# Side-chain swaps in a nanobody against an HxlR-type protein

The target is an HTH hxlR-type domain-containing protein from unclassified Theionarchaea.

Target sequence: MPKIKRELEYRFLYTLGLKGTIRILKFLKKHGKGQYKDLLELDLIVSTLNDRVRTLIKMGLISHNITLIEKREEWYTLTKKGKKVLNLVLKLEKVIKEQ

Starting nanobody, numbered sequentially along the chain: QVQLVESGGGLVQPGGSLRLSCAASGFSFNSFLVIAMGWFRQAPGQGLEAVAAINGNGGDTYYADSVKGRFTISRDNSKNTLYLQMNSLRAEDTAVYYCAAVVLFKSLSGSYPQYWGQGTLVTVSS

Predicted starting complex, target first:
């Protein structure tokens, strides 16, 4: 029998739906920024967290910020695009859950 | 086979100028994986000092207090090259200058910068 190749019609929705993705966006919206250690507290194993953060940076939804000159600090923030995407996801969730 | 290769060092008199270049191969400066690039220096008998950095996200630039107003970091993405324009050079700027890159890998924690050039010597002397 021939194998049927299945493609996601909306791959970006699948990506946004992966475990931890929206959780990270919500955390950064609530707190304004987060360090890597703060994101570890979101109940994700390290490999999953790393994959999600990389994907969110690739999509342009979060920024990875570092300092090299004075103190060595790292933190993550939502981008303008990330804020818009999160707001739309929350609106979609609300509509889907309406009675 | 990521490589960073510095050039442009040499002997210059106090008050002079030099432009350092750092040619990158094996990755693109435009990649979302490049988080920051910078210049570091090590003077004889001293530790490594961060001199200037440029953020990959927005192109924001940062400088050590000792070089502010005299040094300018920039990049040319079409040539995959990082620059350090050094003006009003002083004897205390004498050092080996290193180009470095911070690149996002699988792990978001760990030692960075992960990639370093071989260094180029700048000597400021009469």
């Amino acid at each position: 029998m021939p194998k049927i190749k299945r493609e996601l019609e909306y791959r970006f929705l699948y990506t946004l739906g992966l475990k931890g993705t929206i959780r990270i966006l919500k955390f950064l919206k609530k707190h304004g920024k987060g360090q890597y250690k703060d994101l570890l507290e979101l109940d994700l194993i390290v490999s999953t967290l790393n994959d999600r953060v990389r994907t969110l940076i690739k999509m342009g939804l979060i920024s990875h910020n570092i300092t090299l000159i004075e103190k060595r600090e790292e933190w993550y923030t939502l981008t303008k695009k990330g804020k818009k995407v999160l707001n739309l996801v929350l609106k979609l969730e609300k509509v889907i859950k309406e009675q | 086979q990521v490589q960073l290769v510095e050039s442009g060092g040499g002997l210059v008199q106090p008050g002079g100028s030099l432009r350092l270049s750092c040619a990158a191969s094996g990755f693109s400066f435009n990649s979302f994986l490049v988080i920051a690039m910078g210049w570091f220096r090590q003077a004889p008998g001293q530790g490594l000092e961060a001199v200037a950095a440029i953020n990959g996200n927005g192109g924001d630039t940062y400088y050590a207090d000792s070089v502010k107003g005299r040094f300018t970091i920039s990049r040319d993405n079409s040539k995959n090259t990082l620059y350090l324009q050094m003006n009003s050079l002083r004897a205390e700027d004498t050092a080996v200058y290193y180009c470095a890159a911070v690149v996002l890998f699988k792990s978001l924690s760990g030692s960075y910068p992960q990639y370093w050039g071989q260094g180029t010597l700048v000597t400021v002397s009469s």

All structures and binding changes here are computational predictions rather than measurements.

## CDR3 and the target's helices

The first design combines p.Tyr62Ile, p.Phe105Arg and p.Leu108Val, which together are predicted to be detrimental to binding. In the starting nanobody, Leu108 rests against target Tyr36 and Val53, while the other two residues make only glancing contact. A shorter valine may not reach as well, but the variant cannot be placed reliably on the target.

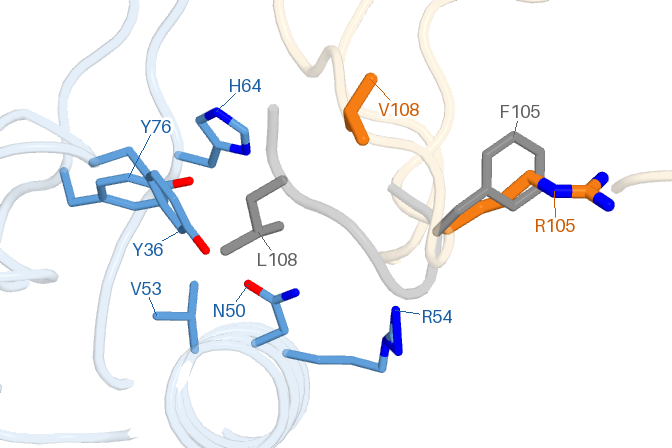
The p.Leu108Val and p.Phe105Arg swaps overlaid on the earlier pose, with old side chains gray, new ones orange, and target residues including Tyr36, Val53 and Arg54 blue. Throughout, dashed lines are the polar contacts of just the one model drawn; the text goes by what most predictions agree on, which may be fewer bonds.

The binder bearing p.Ser109Arg and p.Tyr112Gly is predicted to perform like the starting design. Glycine gives up the tyrosine's packing with target Leu68, Arg72 and Glu74, while the new arginine reaches target Tyr36. Gain and loss may cancel, and neither swap is kept.

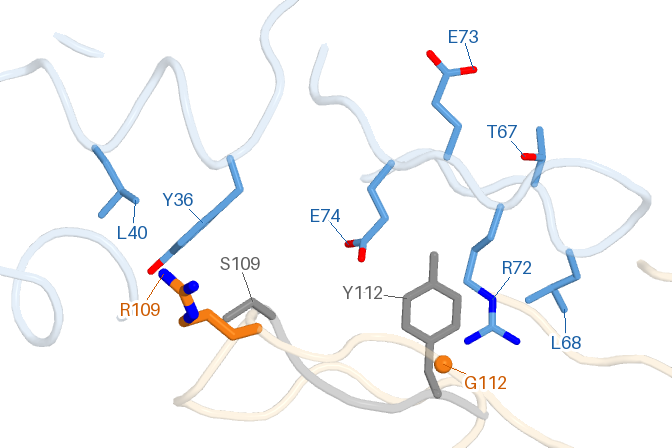
The p.Tyr112Gly and p.Ser109Arg swaps with target Tyr36, Leu68, Arg72 and Glu74.

With p.Phe105Tyr, p.Leu108Gln and p.Tyr112Phe, the binder is expected to engage the target less tightly than the start does. Two swaps preserve aromatic rings, whereas glutamine brings a polar amide to where leucine meets target Tyr36 and Val53. That is a plausible cost, though there is no dependable pose to check.

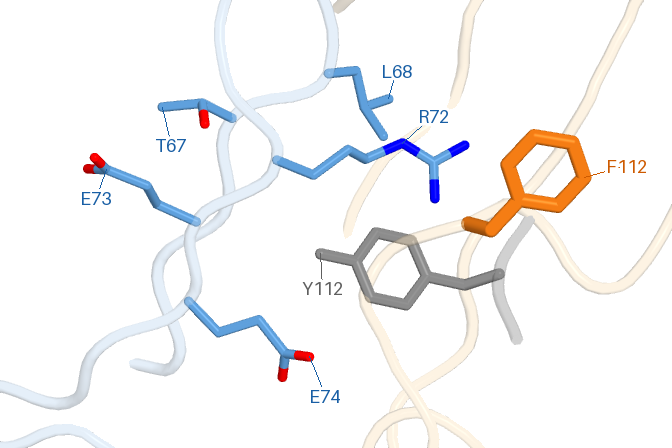
The p.Tyr112Phe swap overlaid on the earlier pose, near target Leu68, Arg72 and Glu74.

## CDR1 and its neighbors

In modelled binding, the variant with p.Phe32Thr and p.Leu33Glu is improved. Threonine keeps the phenylalanine's contacts with target Ile57 and Lys58. Binder Leu33 has no steady partner, but glutamate forms a salt bridge with target Arg54, so a negative charge may suit this basic patch. Binder Phe105 also settles against target Tyr36, Asn50 and Val53. This becomes the best design so far.

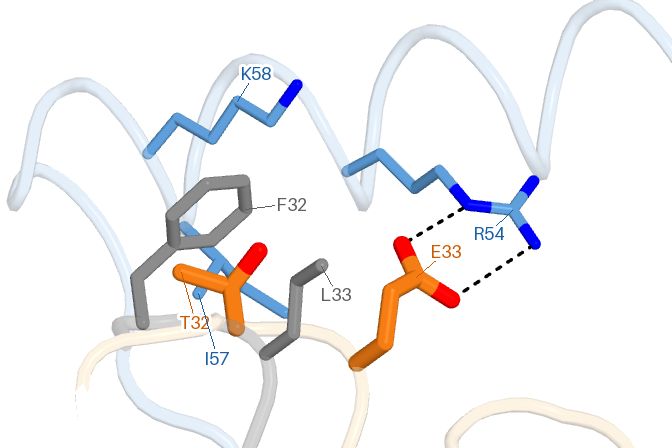
The p.Phe32Thr and p.Leu33Glu swaps with target Arg54, Ile57 and Lys58.

Were this binder to take on p.Ile35Glu and p.Asn55Val, the predicted result would be a large loss of binding. Binder Ile35 lies against target His64, and Asn55 in CDR2 hydrogen-bonds to the backbone of target Ile66. The variant's placement is uncertain, but valine's side chain cannot make that bond, and glutamate may be costly to bury.

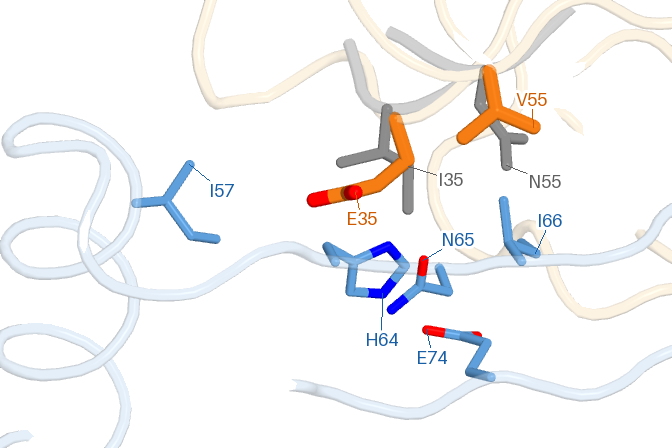
The p.Ile35Glu and p.Asn55Val swaps overlaid on the earlier pose, near target His64 and Ile66.

For p.Ile35Glu with p.Ala53Val, computed affinity is lower than that of the best design so far. The glutamate hydrogen-bonds to target His64, and valine extends alanine's contact with target Leu68 to Thr67 and Ile69. However, the binder shifts, and its Glu33 trades target Arg54 for Lys58. The local gains may come at the expense of the overall fit.

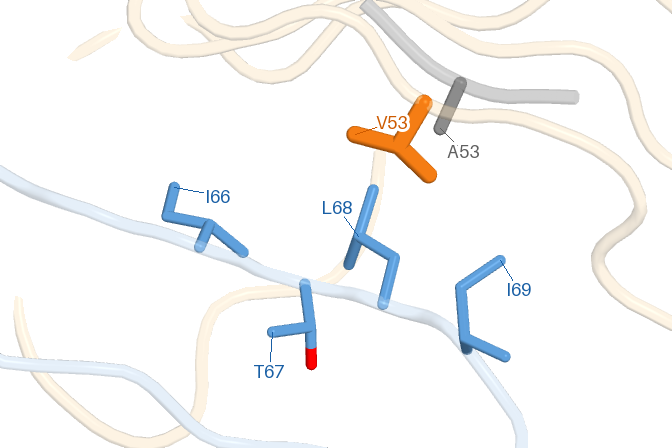
The p.Ala53Val swap with target Thr67, Leu68 and Ile69.

Together, p.Glu33Asp, p.Ala36Phe and p.Leu104Phe are predicted to be highly detrimental. Aspartate shortens the side chain that reaches target Arg54. Bulky rings replace an alanine near target Ile66 and Leu68 and a leucine against target Ile57 and His64. Crowding is possible, but no trustworthy pose emerges to show it.

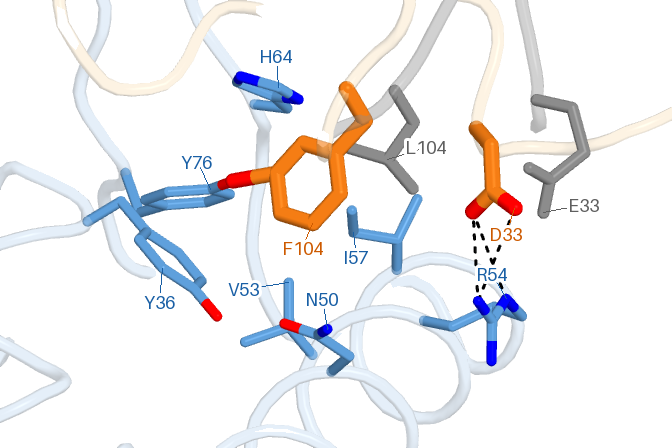
The p.Leu104Phe and p.Glu33Asp swaps with target Arg54, Ile57 and His64.

## Across CDR2 and CDR3

The binder bearing p.Tyr62Ala and p.Phe105Ser is modelled as performing like the best design so far, and is not kept. Binder Tyr62 has little contact to lose here. Serine gives up the phenylalanine's broad contact with the target helices, but its backbone hydrogen-bonds to target Arg54. As the pose shifts, binder Glu33 loses its salt bridge while Thr32 gains hydrogen bonds to the target backbone, perhaps an even trade.

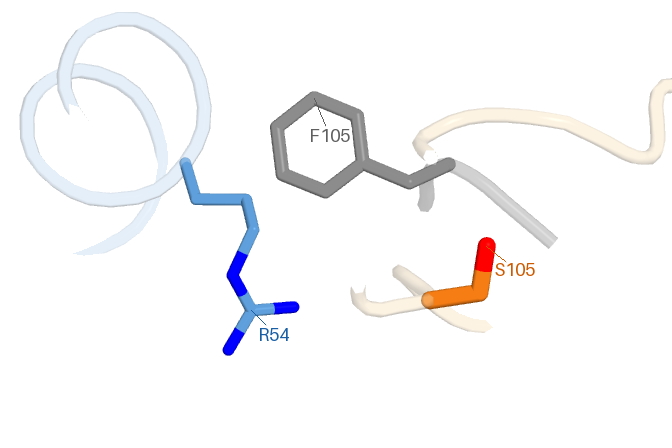
The p.Phe105Ser swap beside target Arg54, with the old binder overlaid on the new pose.

With p.Asn55Glu, p.Ser107Ile and p.Leu108Ile, the binder is expected to hold the target far less tightly. The original asparagine and serine hydrogen-bond to target Ile66 and Glu74 respectively, and the leucine meets target Tyr36. Isoleucine lacks serine's hydroxyl and branches closer to the backbone than leucine. Without a reliable pose, the cause stays open.

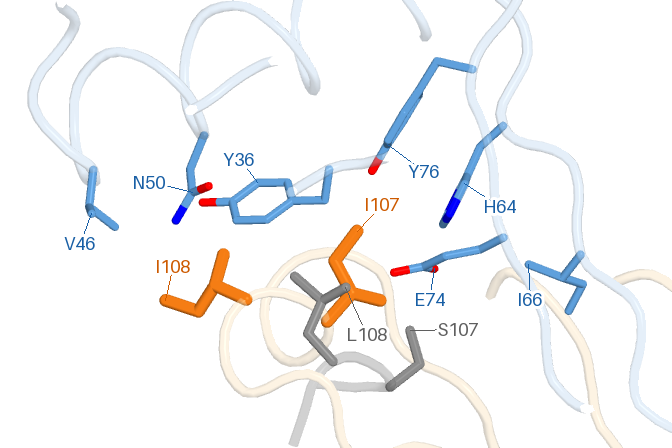
The p.Ser107Ile and p.Leu108Ile swaps with target Tyr36, Glu74 and Tyr76.

For the variant with p.Ile35Leu, p.Ala53Tyr and p.Asn57Leu, predicted binding is impaired. Binder Leu35 still meets target His64, and binder position 57 stays peripheral. The tyrosine adds packing and hydrogen bonds to the backbone of target Ile66 and Leu68. Elsewhere, binder Thr32 loses its packing with target Ile57, and binder Ser107 its bond to target Glu74, which may outweigh those gains.

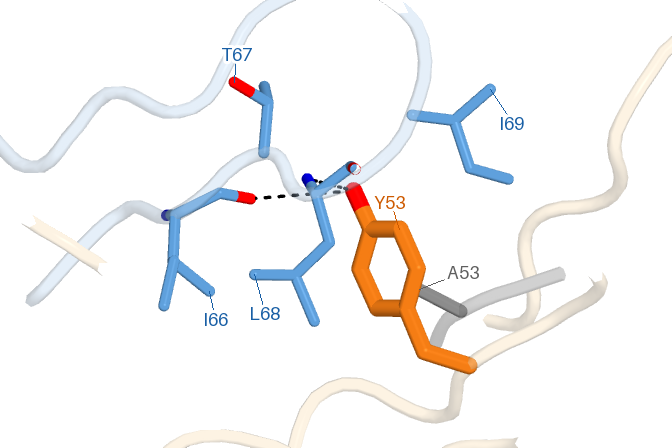
The p.Ala53Tyr swap with target Ile66, Thr67, Leu68 and Ile69.

Adding p.Glu33Ile, p.Phe105Ser and p.Tyr112Gly gives a predicted improvement in binding. The salt bridge to target Arg54 disappears, along with the packing of both aromatic rings. In the shifted pose, binder Thr32 hydrogen-bonds to the backbone of target Ile57 and Lys58, and binder Ile35 reaches target Ile66. A slimmer CDR3 may seat better, though the contacts do not fully explain the gain. All three swaps carry forward.

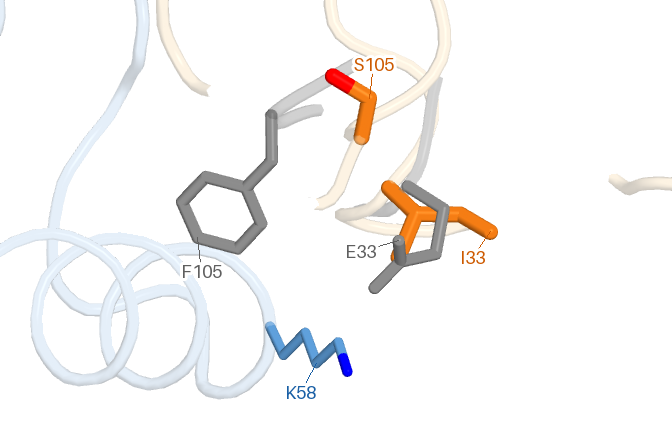
The p.Phe105Ser and p.Glu33Ile swaps with target Lys58, the old binder overlaid on the new pose.

## Around the CDR3 leucines

For p.Leu104Asn with p.Leu108Ala, computed affinity is far lower than that of the best design so far. Binder Leu104 lies along target Arg54, Ile57 and Lys58, and binder Leu108 covers target Tyr36, Asn50 and Val53. Polar or tiny replacements probably sacrifice this hydrophobic packing, although the variant's pose is unresolved.

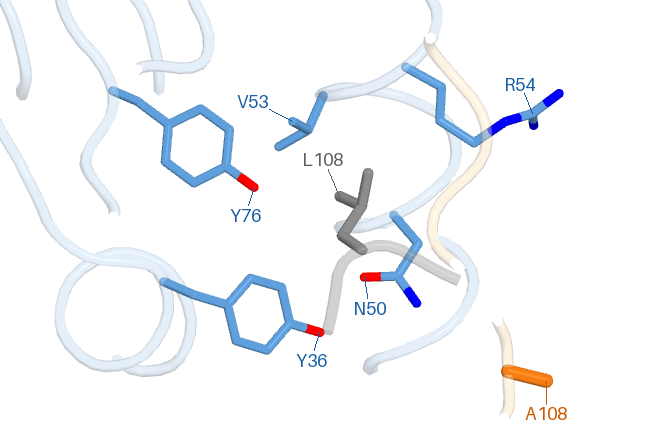
The p.Leu108Ala swap overlaid on the earlier pose, near target Tyr36, Asn50 and Val53.

The pair p.Leu104Thr and p.Pro113Ile is predicted to be very harmful to binding. Threonine offers less nonpolar surface to the target helix around Ile57. Binder Pro113 touches target Leu68, and its ring may also brace CDR3. Either loss could matter, and the model finds no convincing placement.

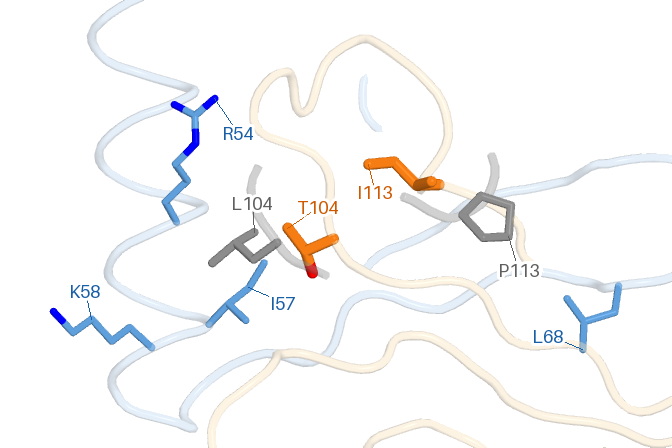
The p.Leu104Thr and p.Pro113Ile swaps with target Arg54, Ile57, Lys58 and Leu68.

The binder bearing p.Asn57Ser and p.Leu108Phe is predicted to fall far short of the best design so far. Serine may be too short to keep the asparagine's hydrogen bond to target Ser63, and phenylalanine too bulky for the leucine's place by target Tyr36 and Val53. With the pose uncertain, both remain guesses.

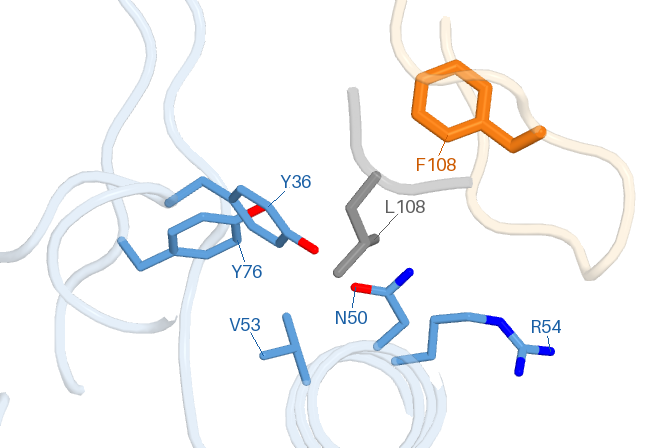
The p.Leu108Phe swap overlaid on the earlier pose, near target Tyr36, Val53 and Tyr76.

With p.Lys106Glu and p.Leu108Gln, the binder is expected to engage the target much less tightly. Binder Lys106 only grazes target Asn50 and Arg54, so losing the leucine's hydrophobic contact seems the likelier cause. The charge reversal could also contribute, and no clear pose settles the question.

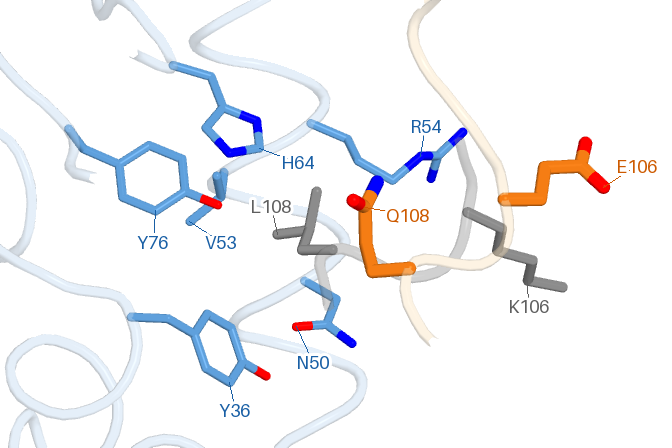
The p.Leu108Gln and p.Lys106Glu swaps overlaid on the earlier pose, near target Tyr36, Asn50 and Arg54.

## Along the target's strands and their connecting loop

In modelled binding, the variant with p.Tyr62Ala and p.Gly110Gln is impaired. Binder Tyr62 now rests against target Thr67 and Trp75, contacts that alanine loses, while glutamine only skims target Glu74. The tyrosine is less engaged in the earlier pose, which may explain why its removal is tolerated there.

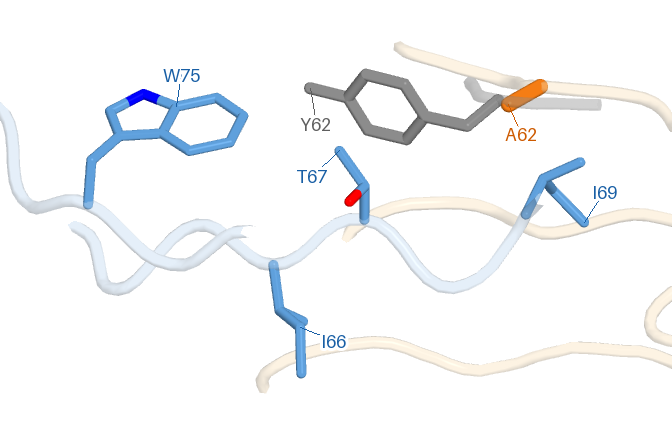
The p.Tyr62Ala swap with target Thr67, Ile69 and Trp75.

Were the binder to take on p.Ile33Glu and p.Ser107Arg, the result would be better predicted binding. The restored glutamate lies against target Lys58, where opposite charges may help even without a salt bridge. Arginine replaces a serine with no steady partner and only brushes target His64. Nearby, though, binder Leu108 and Gly110 gain backbone hydrogen bonds to target Tyr76 and Glu74 respectively, suggesting a better-seated CDR3. Both swaps are kept.

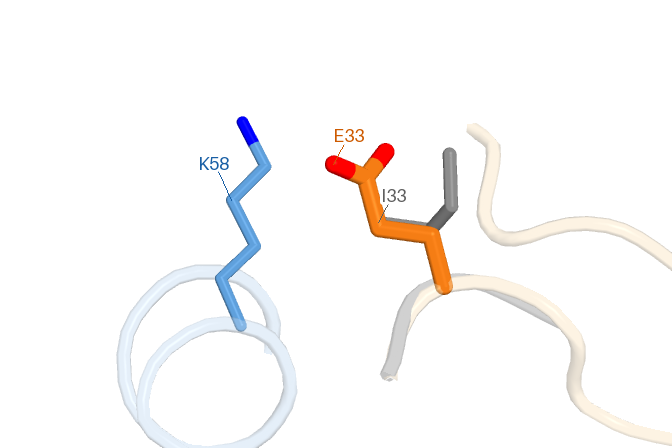
The p.Ile33Glu swap beside target Lys58.

For p.Ala53Leu with p.Gly112Ile, computed affinity is far lower than that of the best design so far. Leucine extends alanine's contact with target Leu68 to Ile66 and Thr67, while isoleucine, like glycine, hardly reaches target Arg72. Binder Thr32 loses its hydrogen bonds, and binder Asp65 comes close to the like-charged target Glu70. Extra bulk may be unsettling distant contacts.

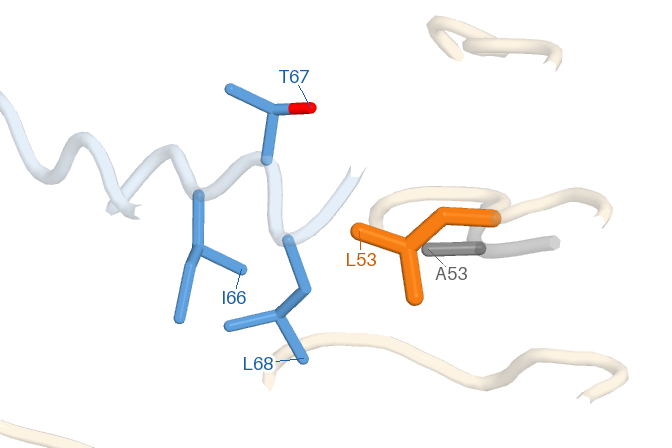
The p.Ala53Leu swap with target Ile66, Thr67 and Leu68.

## The whole interface

The best design overall carries p.Phe32Thr, p.Leu33Glu, p.Phe105Ser, p.Ser107Arg and p.Tyr112Gly. It is predicted to bind far better than the start, with moderate confidence in the modelled interface.

Its sequence: QVQLVESGGGLVQPGGSLRLSCAASGFSFNSTEVIAMGWFRQAPGQGLEAVAAINGNGGDTYYADSVKGRFTISRDNSKNTLYLQMNSLRAEDTAVYYCAAVVLSKRLSGSGPQYWGQGTLVTVSS

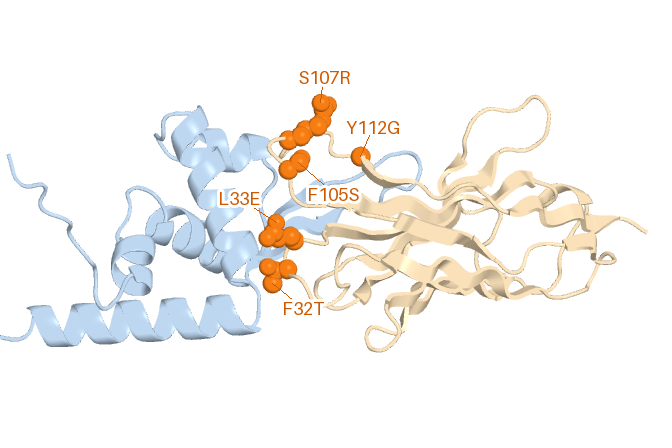
The final complex, with the target pale blue, the binder pale orange and side chains that differ from the start as orange spheres.

Every variant combines swaps, so the lessons for single positions are inferences. Against the target's helices, the predictions favor leucines at binder positions 104 and 108, since every design replacing either fares worse. They also favor binder Thr32, hydrogen-bonded to the backbone of target Ile57 and Lys58. Glutamate suits binder position 33, although its salt bridge appears dispensable, as do the aromatic rings at 105 and 112.

Along the target's strands and loop, the predictions favor binder Ile35 against target His64, asparagines at binder positions 55 and 57 for hydrogen bonds, and binder Tyr62 against target Thr67 and Trp75. They argue against changing the size, shape or polarity of those CDR3 leucines, and against enlarging binder Ala53, where valine, tyrosine and leucine each add local contacts yet appear only in designs with weaker predicted binding.